The target is the bacterial anti-sigma F factor.

Target sequence: MRNEMNLSFSAQSQNESFARVTVGAFIAQLDPTMDEMTEIKTVVSEAVTNAIIHGYQGQPDGVVYIHASIDQGVFELTIRDEGMGISDVEEARQPLYTTKPELERSGMGFTIMENFMDEVKVVSEPMIGTTVFLKKHLTKSKAICN

Starting minibinder: DDDDDDDDDDDELLSALYLLLGAAYQVYLSFRQYVFHIRQAFGENEDVNELLEIIEEIMELLMEEIIEIRRRRRRR

All structures and binding changes here are computed predictions, not measurements.

## Round 1

How does E56->N alter the way the binder recognises the target?

Prediction: Recognition is essentially unchanged, so the starting design remains the current lead. This second-helix position only grazes the target, at G107 before and at R105 and M108 after, so its charge probably matters little.

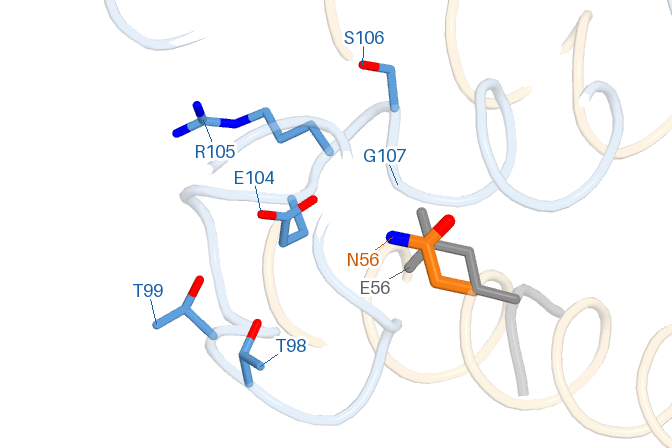
E56->N near target R105 and G107, with the old side chain gray, the new one orange and target residues blue. Only one of the repeated predictions is pictured each time, with dashes for its possible hydrogen bonds; a bond that most other predictions lack is treated as absent in the text.

## Round 2

How does Y25->S/F36->M/E44->L alter the interaction with the target?

Prediction: The interaction is diminished. In the binder's first helix, Y25 hydrogen-bonds to target E46 and F36 rests against target I53, Q57 and G58; loop residue E44 has no lasting contact. Losing both rings may be the cause, but the variant cannot be placed reliably.

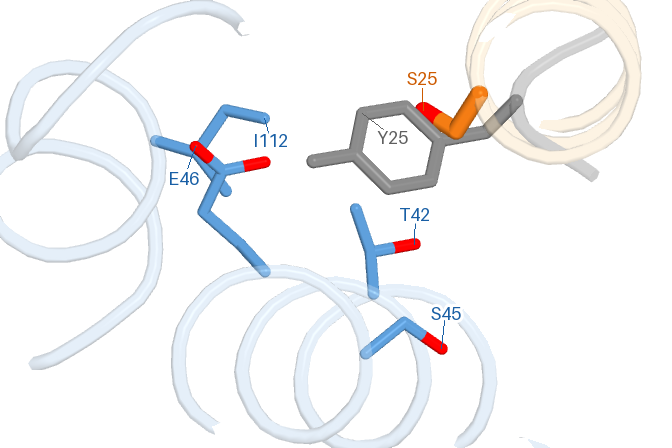
Y25->S, laid onto the earlier design's pose, beside target T42, S45, E46 and I112.

## Round 3

Does R39->L/E53->L/I67->M affect how the binder binds?

Prediction: It seems to: binding weakens, and the binding mode becomes uncertain. Of these binder residues, only I67 steadily touches the target, at N115. The contacts cannot show which swap is responsible.

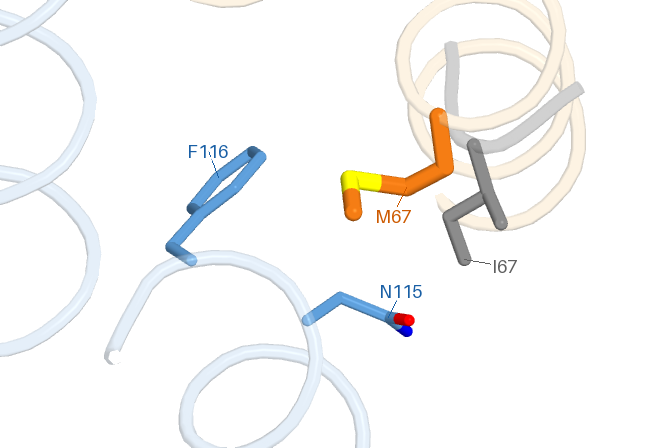
I67->M beside target N115 and F116.

## Round 4

Following Y25->A, how does the binder compare with the current lead?

Prediction: It binds comparably, and the lead stays. Alanine gives up the hydrogen bond to target E46 and only brushes T42 and I112. Other contacts shift, with binder L29 now meeting E46, and the tyrosine appears dispensable.

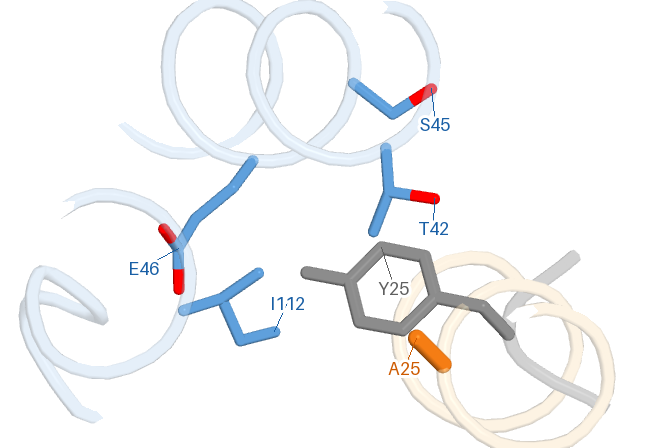
Y25->A among target T42, S45, E46 and I112.

## Round 5

How does Y25->H alter recognition of the target?

Prediction: Recognition improves, making this the current lead. Histidine lies against target T42 and E46 and keeps the hydrogen bond to E46, while letting go of S45 and I112. A compact ring may suit this polar spot by supplying the bond alanine lacks without tyrosine's bulk.

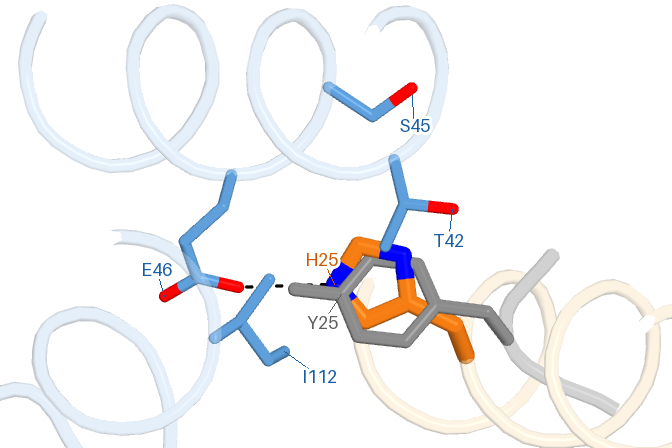
Y25->H among target T42, S45, E46 and I112.

## Round 6

What does R73->M do to the interaction?

Prediction: The interaction is greatly diminished, with no dependable bound structure. Binder R73, late in the second helix, forms a salt bridge with target D35. Neutral methionine cannot, which plausibly explains the loss.

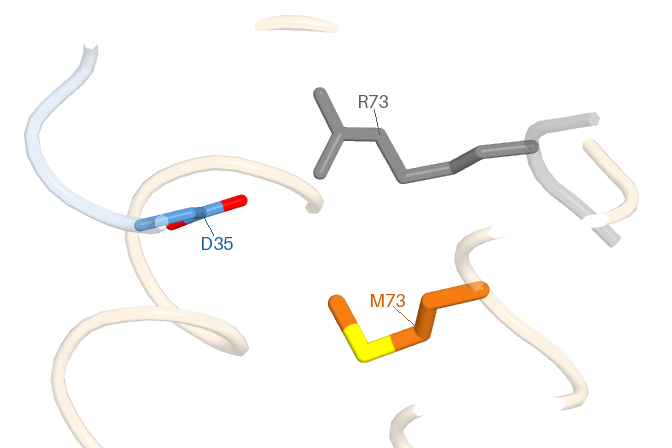
R73->M, laid onto the earlier design's pose, beside target D35.

## Round 7

Does Y18->F/R32->K/F36->M affect binding?

Prediction: It seems to: binding weakens sharply. In the lead, Y18 hydrogen-bonds to target E39, R32 engages target E46 and N50, and F36 covers target I53. The variant's placement is unreliable, and no single swap can be blamed.

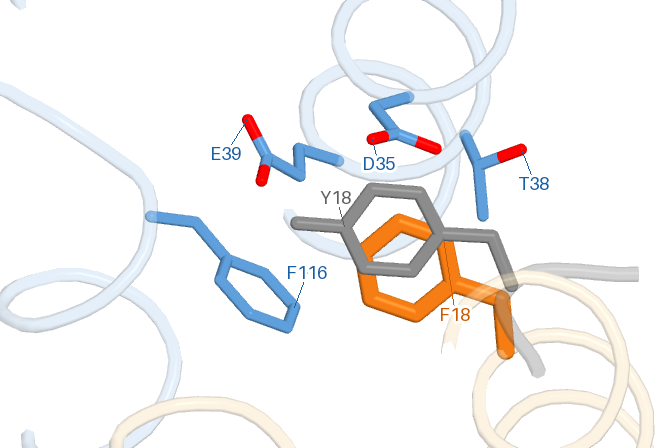
Y18->F among target D35, T38, E39 and F116.

## Round 8

Following Q33->F, how does the binder compare with the current lead?

Prediction: It binds better and becomes the lead. Glutamine touches target S13 and I53, hydrogen-bonding to S13. Phenylalanine forfeits that bond but also reaches target E16, T49 and I52. Covering this partly hydrophobic patch with a broad ring probably outweighs the lost bond.

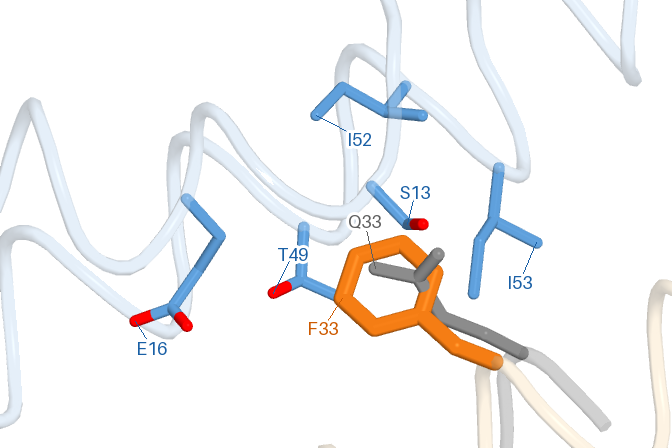
Q33->F among target S13, E16, T49, I52 and I53.

## Round 9

How does E60->M alter recognition?

Prediction: Recognition worsens. Glutamate, on the binder's second helix, leans against target L96 and M108, whereas methionine keeps only M108. The lost contact may contribute, and a greasier side chain brings no benefit beside these nonpolar residues.

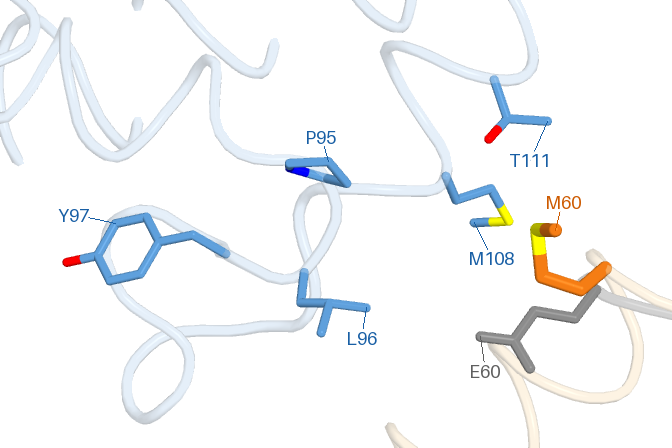
E60->M near target L96 and M108.

## Round 10

How does Y18->F alone alter the interaction?

Prediction: The interaction is diminished. The ring still sits among target D35, T38, E39 and F116, but without its hydroxyl it cannot hydrogen-bond to E39, the likely cost at this acidic site. Binder I66 also loses touch with target F116.

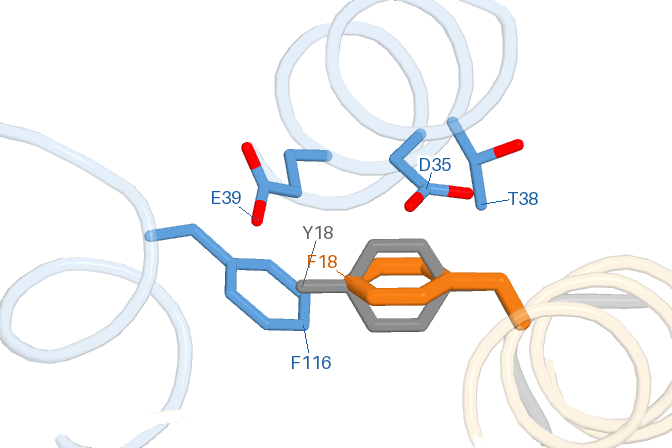
Y18->F beside target D35, T38, E39 and F116.

## Round 11

Does Q26->E/L29->M/R39->L affect binding?

Prediction: It seems to: binding weakens. Binder E26 gains a salt bridge with target R20, but M29 loses leucine's contact with target E16, and L39 gives up a glancing touch on target P101. A new charge pair does not guarantee a net gain.

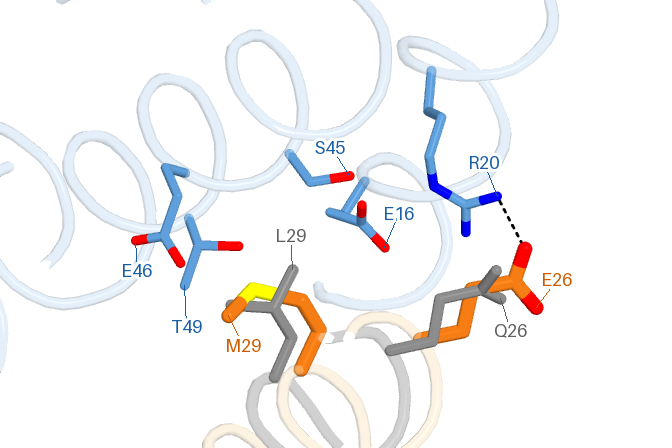
L29->M and Q26->E near target E16, R20, S45 and T49.

## Round 12

Following L21->F/L29->I/M63->L, how does the binder compare with the current lead?

Prediction: It binds better, and all three swaps are carried forward. Binder F21 extends from target F116 to T42 and I112, while L63 adds target T111 to methionine's contacts with I112 and F116. Binder I29 keeps leucine's partners, target E16, S45 and T49. Fuller coverage of the hydrophobic I112 and F116 patch is a plausible reason, though the credit cannot be divided.

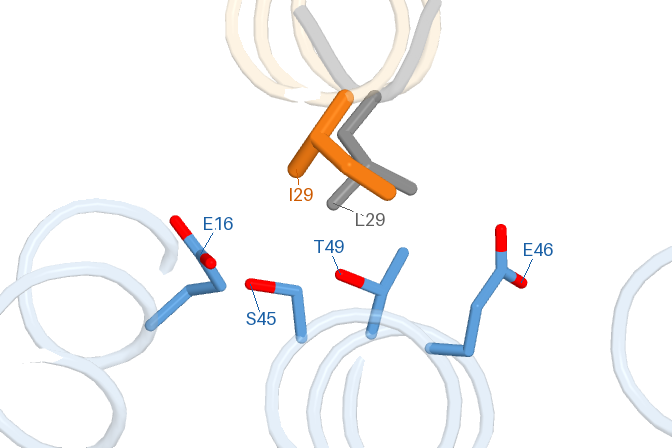
L29->I among target E16, S45, E46 and T49.

## Round 13

How does S15->A alter recognition?

Prediction: Recognition is about the same, and the lead stands. The first-helix serine only skims target D35 and alanine makes no lasting contact, so the hydroxyl seems to add little.

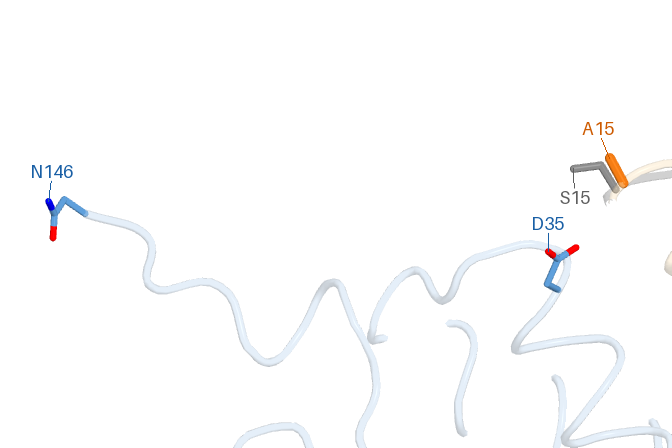
S15->A near target D35 and N146.

## Round 14

What does F33->L/Q40->N/L63->M do to the interaction?

Prediction: The interaction is diminished. Binder L33 no longer reaches target I52, and M63 trades target T111 for N115. Position 40 stays marginal, near target Q57 and G58. The smaller side chain at 33 is a suspect, but its effect is not isolated.

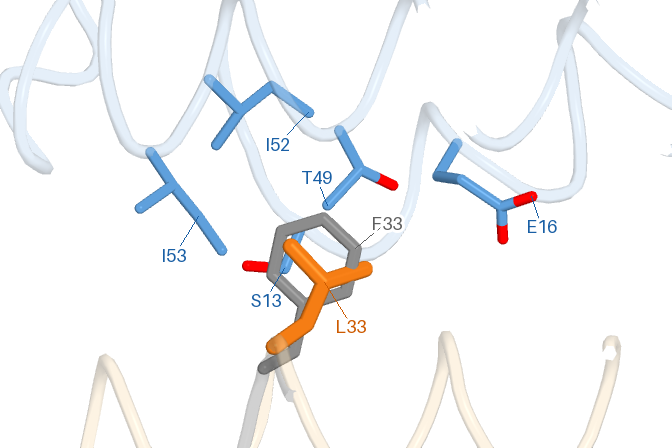
F33->L among target S13, E16, T49, I52 and I53.

## Round 15

Does R32->K/V48->A/E56->Q affect binding?

Prediction: It doesn't appear to, and the lead is kept. Lysine drops arginine's salt bridge with target E46 and hydrogen bond to N50, and binder R70 loses its bridge to target E39. Binder Q56 settles against target R105, while position 48 stays clear. The contacts do not readily explain why these losses are tolerated.

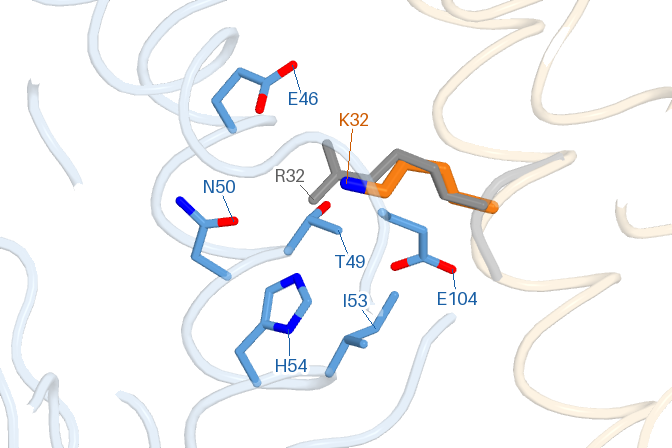
R32->K near target E46, T49, N50, I53 and H54.

## Round 16

Following Y28->E/H37->Q/R70->S, how does the binder compare with the current lead?

Prediction: It binds worse. Binder E28 abandons tyrosine's contact with target M108 and brings a negative charge near target E46. Binder Q37 loses the hydrogen bond to target S13, and S70 loses arginine's links to target E39 and the N115 backbone. Any of these could contribute.

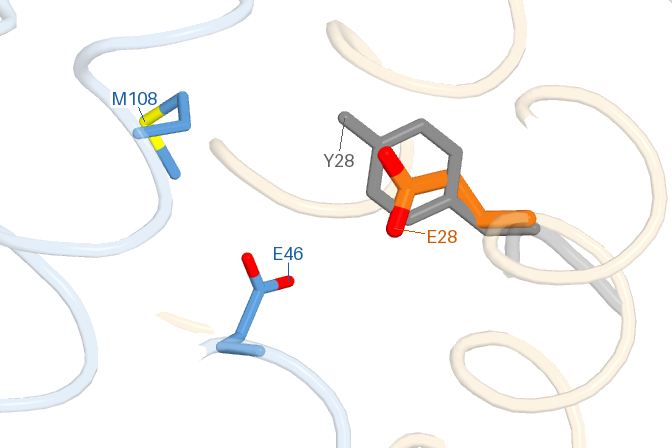
Y28->E near target E46 and M108.

## Round 17

How does A24->L alter recognition?

Prediction: Recognition is effectively unchanged, so alanine stays. Neither side chain makes steady contact from this first-helix position, and the extra bulk apparently finds nothing to fill.

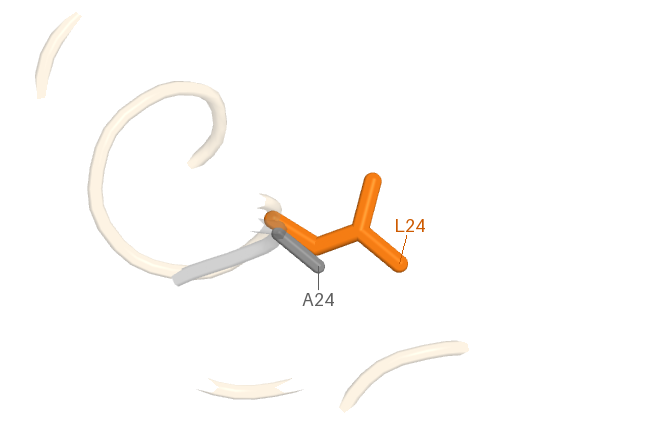
A24->L, with no target residue close enough to be drawn.

## Round 18

How does E60->M alter the interaction in the current lead?

Prediction: It leaves the interaction much as it was and is not adopted. Methionine again keeps target M108 and loses L96, but this time binder E56 also rests on M108. That may compensate, and the cost of this swap seems to depend on its surroundings.

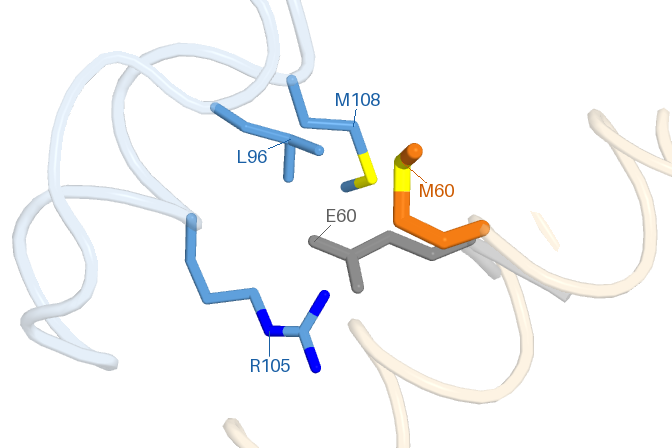
E60->M near target L96, R105 and M108.

## Round 19

Does S15->A/E57->R/R74->A affect binding?

Prediction: It doesn't appear to, and the lead is retained. Binder position 15 merely brushes target D35, while 57 and 74 make no lasting contact before or after, which probably explains why their charges can change.

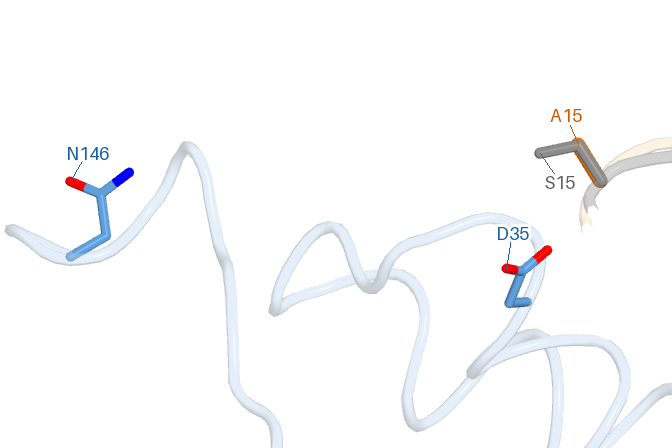
S15->A beside target D35 and N146.

## The overall best

The best design comes from round 12 and carries L21->F/Y25->H/L29->I/Q33->F/M63->L. It is predicted to bind far better than the start, with a confidently modelled interface.

Final sequence: DDDDDDDDDDDELLSALYLLFGAAHQVYISFRFYVFHIRQAFGENEDVNELLEIIEEIMELLLEEIIEIRRRRRRR

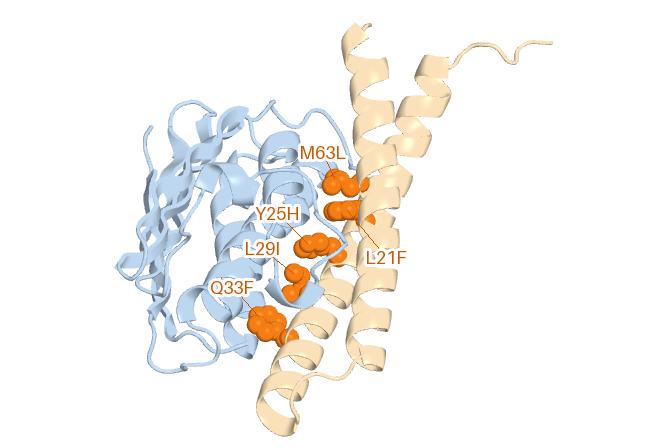
The final complex, with the target pale blue, the binder pale orange and side chains that differ from the start as orange spheres.

## What does this target want from a binder?

The predictions favor nonpolar coverage of two patches. One, around target T49, I52 and I53, suits a large aromatic at binder position 33, flanked by I29 and F36. The other, around target I112 and F116, suits binder F21 and L63, though these arrive only as a set with I29.

They also favor polar partners for the target's acidic residues: tyrosine with its hydroxyl at binder position 18 for E39, and histidine at 25 for E46. Binder R73 looks worth keeping, although its bridge to target D35 is not among the final design's main contacts. Binder R32 and R70 form salt bridges too, but one variant loses both without a predicted penalty.

The predictions argue against phenylalanine at binder position 18 and methionine at 73, and find no gain from methionine at 60. More tentatively, they discourage shrinking F33 or placing an acid at 28, near target E46. Swaps at the fringe positions 15, 24, 48, 56, 57 and 74 bring little predicted change.